Designing a minibinder against ribosome-binding factor A

Target, bacterial ribosome-binding factor A: MKSFPRADRIGSSIQRGVSEILRKGLGDPRLDMATITGVKVSRDLGVAYVYYVIPGDTAGRAAAAAGFKSAEGFIKRSLAGMLKMKYMPDIRFRYDESFAYGQSIDTVLRELQTEKDDVPDSGRPPEDD

Starting binder: SDEEDARDWHLVNLFFILLFYYLRQRGLRLTEDEIRRLFRRFLRRNGIRYSPEVQRSFDKFIRFLEANQ

Here is the predicted structure of the unmutated complex.
């Protein structure tokens, strides 16, 4: 994969900026648990895909998508002020479909297995898979 | 530092999201106390201080579970 240092730097800046906006809070409970997992900026720097995850079922994910849609103007305006960019790429939010199935799950499994070793009895999830 | 706090906030959120999907996938429920013990262990292993912001993230997750279970 070829490196695009300017697009990568802009993506990192957008990720930090959006994460800070979410950390401060938007006053929208649909987004309270949303977390940015990555940003990919197109080669022409015209579009930034902002990947996020949130806990929830289909309805909760639809609500988060609606929340980001409602907030996108505010987020884009806030980013422009924070990053001092003359031309802001179009910001598009995408749910990160791969996040819950990758190696990230290993962290949770290790914490649960350690808890099982420390707790001799009930309330422990079975080790399967 | 504020940069370290933002990183910690980010890691904490990821931990809770992964825990949520793990529990859902297994059909498992944990008590608040069990979740707190797992969370404290996670914080220790990652060098994350149990700051007021981190405590608020825990409280948000517990409220989320109560509302969605």

All structures and binding effects here are computed estimates that experiments would have to confirm.

1. What happens with F20I, given that the binder's Phe20 rests against the target's Pro55 and Gly56? The design is predicted to bind far more weakly than the start, which remains the current lead. No reliable placement on the target emerges. A flat ring probably suits this proline and glycine surface better than a branched side chain.

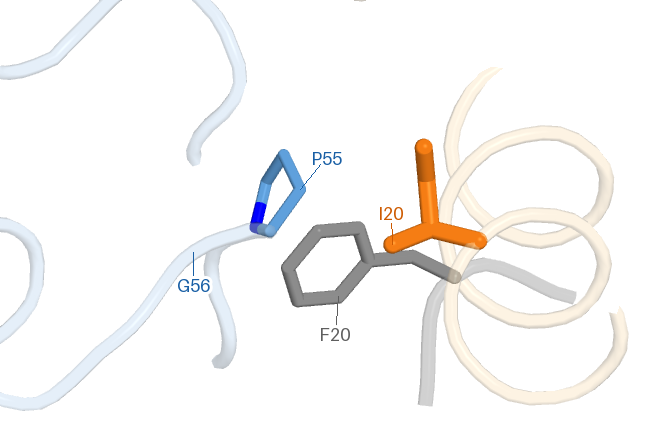
F20I beside target Pro55 and Gly56, with the old side chain gray, the new one orange and target residues blue. The close-ups each come from a single predicted structure, whose polar contacts are dashed; the description keeps to bonds found in a majority of the models.

2. Binder Leu14 touches target Thr35 and Phe99, while binder Glu34 has no lasting partner, so what do L14F and E34D do? Computed binding goes down sharply, and neither is kept. The complex is too uncertain to read contacts from. The larger ring may crowd its site, though the two mutations cannot be judged separately.

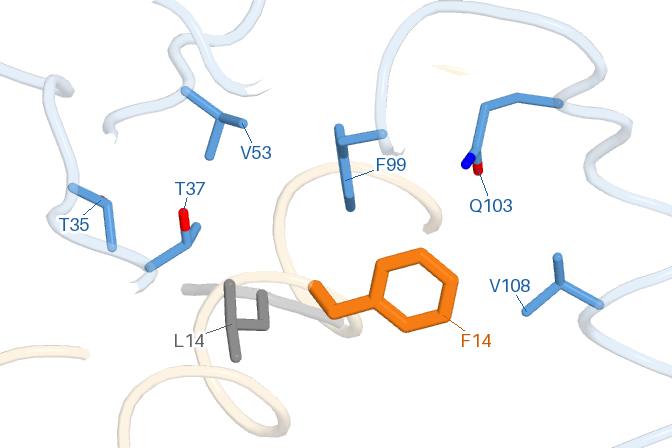
L14F with target Thr35, Val53 and Phe99.

3. Binder Asn13 touches target Thr35 and hydrogen-bonds to it; what comes of lengthening it with N13Q? This design is predicted to bind far better and becomes the current lead. Gln13 stays against Thr35 and now hydrogen-bonds to the backbone of target Asp32 and Ala34. Nearby, binder His10 gains packing and a hydrogen bond with Thr35, and binder Phe16 meets target Met33. The extra methylene apparently lets the amide reach the loop backbone and helps its neighbours settle.

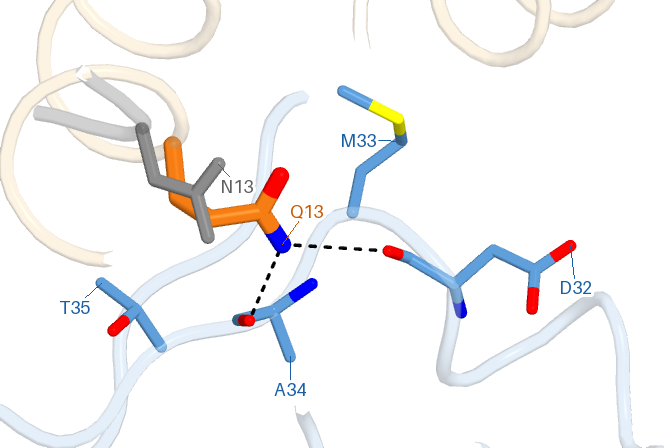
N13Q with target Asp32, Met33, Ala34 and Thr35.

4. Binder Tyr21 hydrogen-bonds to the backbone of target Ile54 and Gly56 and lies against Pro55, Gly56 and Tyr101, while binder Arg41 touches target Glu115. How do Y21I and R41Y fare? The predicted effect is strongly negative, so the lead stands. Ile21 has no stable contact, Tyr41 only grazes target Leu112, and binder Leu18 leaves target Ser104. Losing the backbone bonds and removing a positive charge beside a glutamate could both contribute.

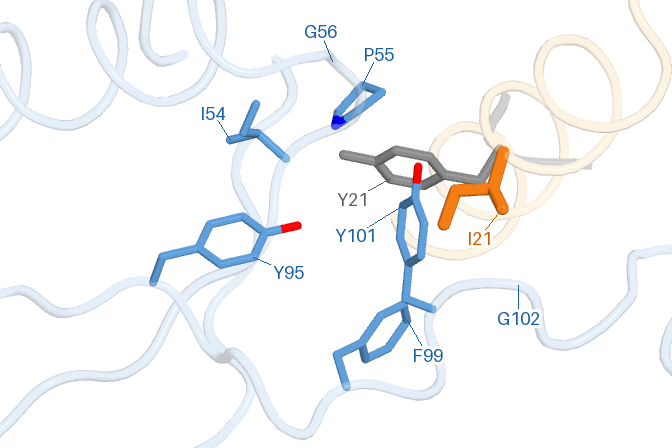
Y21I with target Ile54, Pro55, Gly56 and Tyr101.

5. What about L14M with Y21L, changing the leucine against target Thr35 and Phe99 and the tyrosine bonded to the target's Ile54 to Gly56 stretch? The pair is predicted to bind worse and is dropped. Met14 keeps the same partners, but Leu21 merely brushes target Ile105. Binder His10 loses its hydrogen bond, Ile17 its contact with Ile54, and Arg45 its salt bridge to target Glu111. Position 21 is the likelier cause, since a leucine side chain cannot hydrogen-bond.

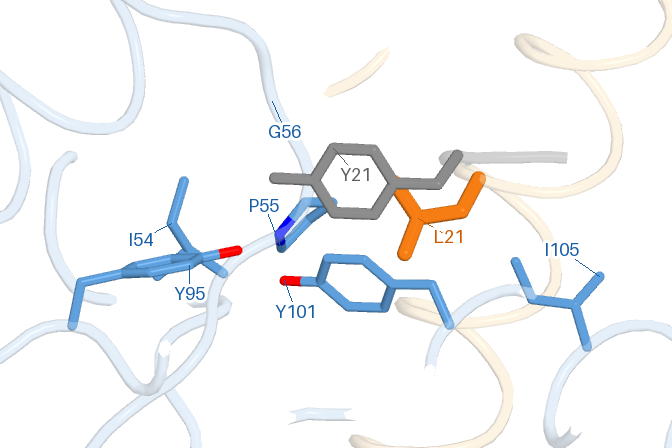
Y21L with target Ile54, Pro55, Gly56 and Ile105.

6. Binder Ala6 touches target Arg23, and binder Ile17 sits against target Val53, Ile54 and Pro55. What if one grows and the other shrinks, as in A6Y and I17A? Computed binding goes down steeply, and the lead is unchanged. Tyr6 reaches target Arg16 and hydrogen-bonds to target Ser19, but Ala17 loses Pro55, and binder Tyr21 loses both Pro55 and its backbone bonds. Alanine may be too small to hold this region in place, or the new tyrosine may shift the helix.

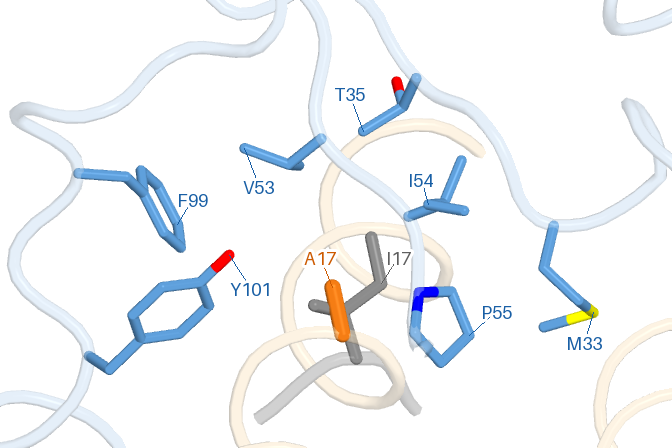
I17A with target Val53, Ile54 and Pro55.

7. Y21F removes the hydroxyl from the binder tyrosine bonded to the target backbone, and L38N replaces a leucine touching target Leu112; which way does binding move? The variant is predicted to bind more weakly and is set aside. Phe21 still meets target Pro55 and Tyr101 but lacks the backbone bonds, Asn38 finds no regular partner, and binder His10 loses its bond to target Thr35. Both the hydroxyl and the hydrophobic contact plausibly matter.

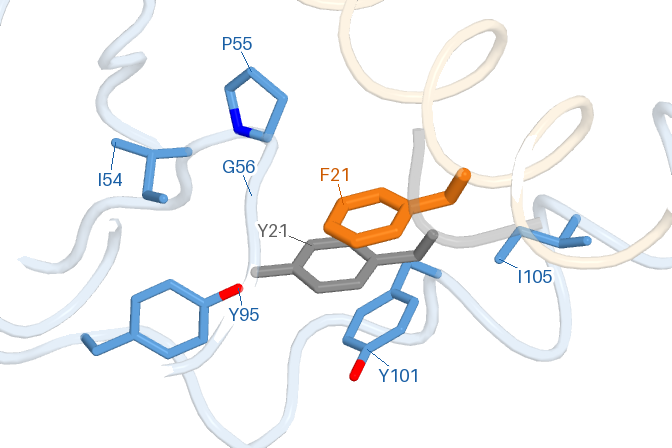
Y21F with target Ile54, Pro55, Gly56 and Tyr101.

8. On the binder's second helix, Arg41 touches target Glu115 and Arg44 touches target Pro126, so what follows from R41K and R44F? The design is predicted to bind much worse, and both arginines stay. Lys41 only skims target Glu111 and Glu115, Phe44 makes no persistent contact, and binder Tyr21 no longer packs against target Gly56. Arginine's reach may matter beyond its charge, although the change at 44 could also be responsible.

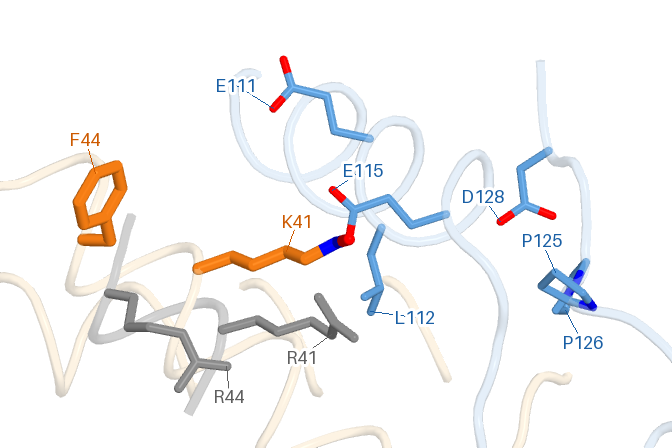
R41K and R44F with target Glu111, Glu115 and Pro126.

9. Binder Trp9 leans on target Leu22 and Arg23, and binder Phe64 on target Met33 and Pro55. What is the effect of W9L with F64I? The predicted effect is negative by a wide margin, and neither is carried forward. With no dependable bound arrangement, the new contacts are unknown. Smaller aliphatic side chains probably cover less of the surface, at either site or both.

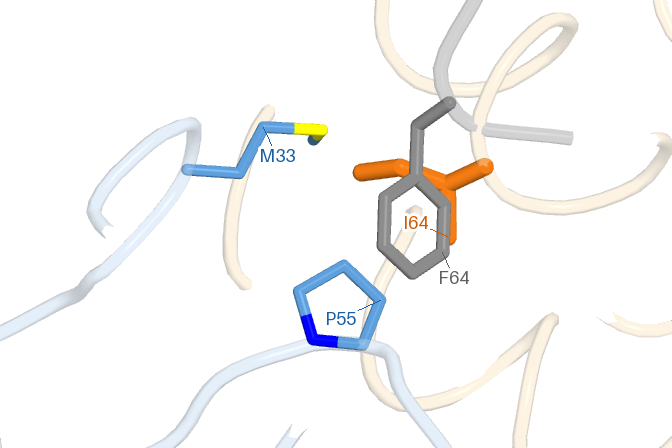
F64I with target Met33 and Pro55.

10. How does the lead respond to H10V and E53D, when binder His10 hydrogen-bonds to target Thr35 and binder Glu53 forms a salt bridge with target Arg23? Computed binding goes down, so the lead holds. Asp53 keeps the bridge, whereas Val10 makes only glancing contact with target Ser19 and Thr35, and binder Gln13 loses its bond to target Ala34. Binder Lys60 gains a salt bridge as Arg45 loses one. The weakened hydrogen-bond network seems the likeliest cost.

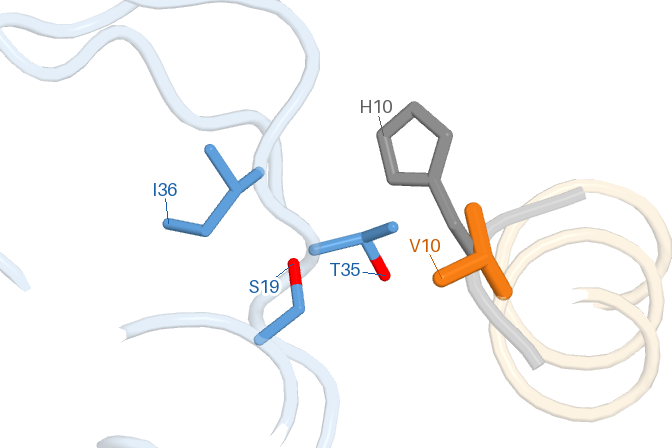
H10V with target Ser19, Thr35 and Ile36.

11. Binder Ile17 contacts target Val53, Ile54 and Pro55, while binder Gln25 has no consistent partner. Where do I17V and Q25E take the design? It is predicted to bind more tightly and becomes the current lead. Val17 keeps the same neighbours, including the Pro55 that alanine lost, and Glu25 has no settled contact at this step. The contacts do not explain the gain.

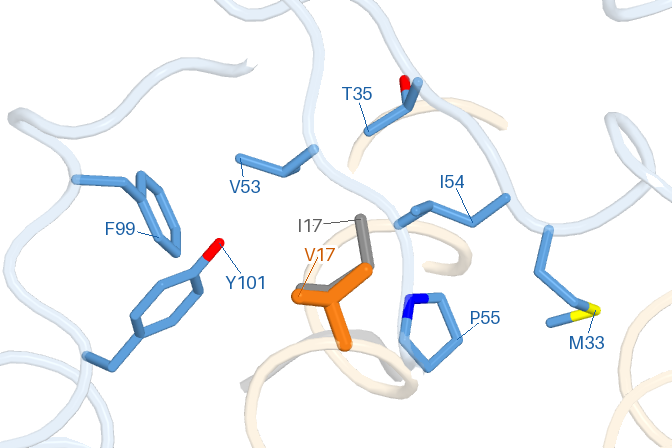
I17V with target Val53, Ile54 and Pro55.

12. What should we expect of A6L and L18S, with binder Ala6 touching target Arg23 and binder Leu18 touching target Phe99, Ser104 and Val108? Computed binding goes up, and both mutations join the current lead. Leu6 spreads across target Arg16, Ser19, Glu20 and Arg23, while Ser18 meets target Tyr101 and Ile105. Binder Glu3 and Asp5 gain salt bridges to Arg16 and Arg23 respectively. Binder Asp2 gives up its own bridge but escapes the like charge of Glu20, and binder Tyr21 loses a hydrogen bond to target Tyr95. Fuller coverage of the target helix may explain the gain, but neither mutation is tested alone.

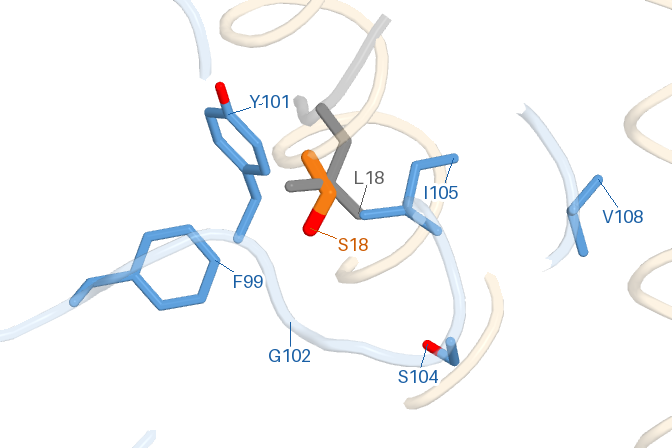
L18S with target Phe99, Tyr101, Ser104, Ile105 and Val108.

13. Binder Trp9 now spans target Ser19, Leu22, Arg23 and Thr35; what does W9Y do by itself? It is predicted to bind worse, so tryptophan stays. Tyr9 retains only Arg23, binder Leu6 loses target Glu20 and Arg23, and binder His10 loses its packing against Thr35. The larger indole appears to bridge the target's helix and strand while supporting the binder residues around it.

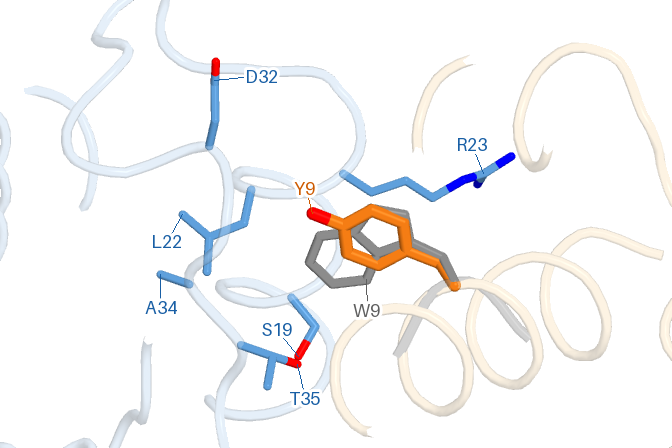
W9Y with target Ser19, Leu22, Arg23 and Thr35.

14. Binder Leu38 lies against target Val108 and Leu112, so what happens when L38I moves its branch point? Computed binding is about the same, and the lead keeps leucine. Ile38 touches target Leu109 and Leu112, binder Arg41 picks up Leu112, and binder Glu3 loses its salt bridge. This patch seems to accept either hydrophobic shape, whereas polar asparagine did not engage it.

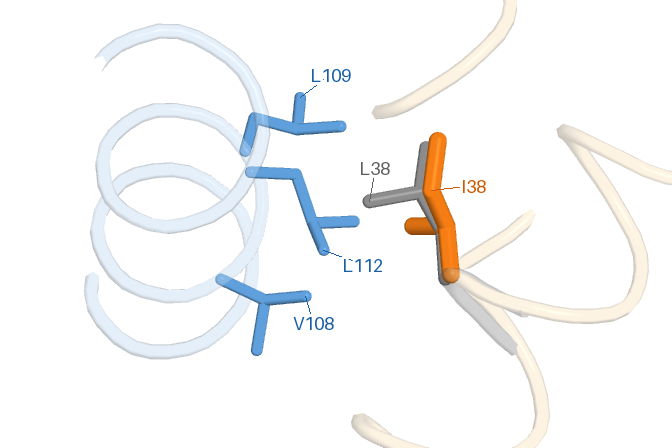
L38I with target Val108, Leu109 and Leu112.

15. What if W9Y, replacing the tryptophan against target Ser19, Leu22, Arg23 and Thr35, comes with D5R, replacing the aspartate paired with Arg23? The predicted effect is negative, and both are discarded. Tyr9 touches Leu22 and Arg23 and hydrogen-bonds to the Leu22 backbone, but misses Ser19 and Thr35. Arg5 puts a positive charge beside Arg23. Repulsion may contribute, though W9Y already lowers computed binding on its own.

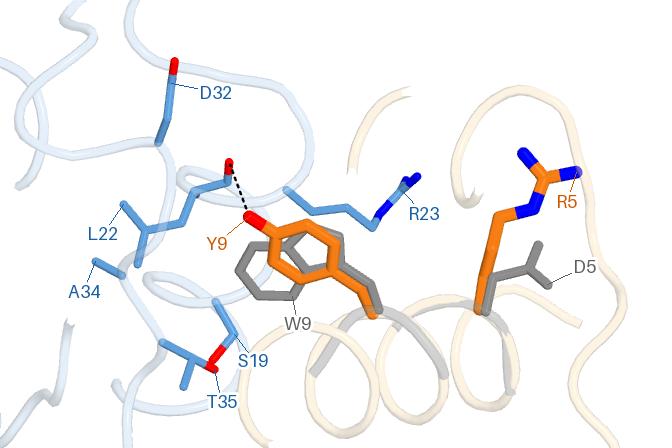
W9Y and D5R with target Ser19, Leu22, Arg23 and Thr35.

16. Binder Tyr21 bonds to the backbone of target Ile54 and Gly56 and touches Pro55 and Tyr101, while binder Tyr22 touches target Tyr101 and Leu109. How do Y21N and Y22R compare? The design is predicted to bind about as well, and the lead stays. Asn21 keeps the Gly56 bond. Arg22 hydrogen-bonds to Tyr101, lies against it and target Ile105, and forms a salt bridge with target Asp106. The preserved backbone bond, absent with isoleucine, leucine and phenylalanine, may combine with these new contacts to offset the lost rings.

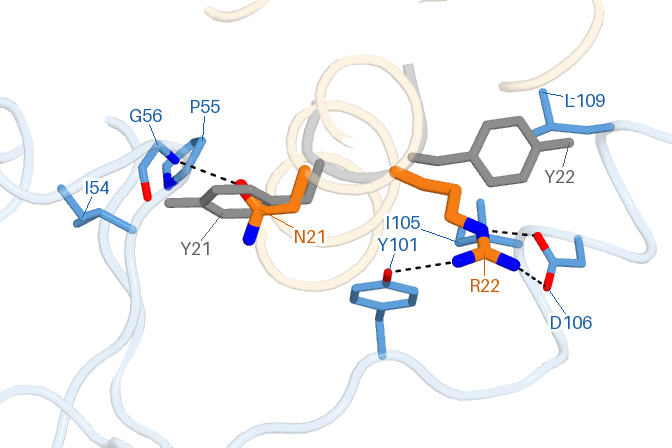
Y21N and Y22R with target Gly56, Tyr101, Ile105 and Asp106.

17. Binder Phe20 still rests against target Pro55 and Gly56; what does F20W bring? The predicted effect is roughly neutral, and phenylalanine is retained. Trp20 covers the same residues. Binder Tyr21 trades contact with Pro55 for a hydrogen bond to target Tyr95, while binder Glu3 loses its salt bridge and binder Arg24 leaves target Asp57. Set beside F20I, this suggests that an aromatic face matters here and that extra size adds little.

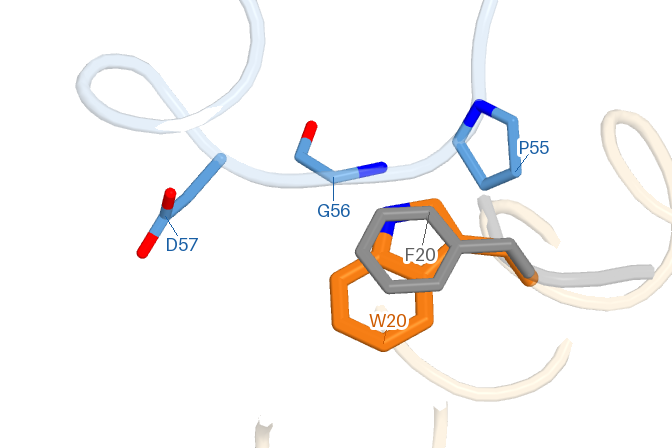
F20W with target Pro55, Gly56 and Asp57.

The best design overall is the lead from step 12. It carries A6L, N13Q, I17V, L18S and Q25E, has a confidently modelled interface, and is predicted to bind far better than the start.

Final binder: SDEEDLRDWHLVQLFFVSLFYYLRERGLRLTEDEIRRLFRRFLRRNGIRYSPEVQRSFDKFIRFLEANQ

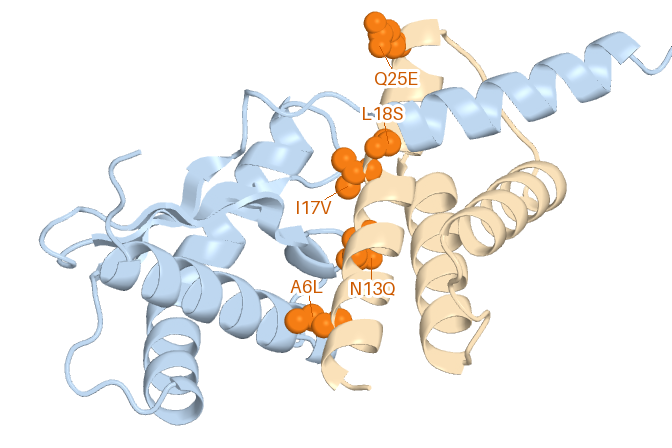
The whole final complex, with the target pale blue, the binder pale orange and the side chains that differ from the start as orange spheres.

What, then, does this target want from a binder? The predictions favor an interface carried mainly by the binder's first helix. Single mutations give the clearest evidence: glutamine at 13 to reach the backbone of target Asp32 and Ala34, tryptophan at 9 to span target Leu22, Arg23 and Thr35, and an aromatic ring at 20 over target Pro55 and Gly56.

With less certainty, the paired mutations favor hydrogen-bonding side chains at binder positions 10 and 21, facing target Thr35 and the Gly56 backbone respectively. They also favor leucine at 6 together with serine at 18, leucine at 14, and valine at 17 together with glutamate at 25, which hydrogen-bonds to target Tyr101 in the final model. Around this core, binder Glu3, Asp5 and Glu53 pair with target Arg16 or Arg23, and binder Arg37, Arg41 and Arg45 with target Glu111 or Glu115. Leucine or isoleucine at 38 covers target Leu112, and binder Phe64 covers target Met33 and Pro55.

The predictions argue against aliphatic replacements for the binder's rings at 9, 20, 21 and 64, against giving up the backbone bond at 21, and against alanine at 17, phenylalanine at 14, replacing Arg41 or putting a positive charge beside target Arg23. Apart from F20I, these cautions come from paired mutations, so the partner change may share the blame.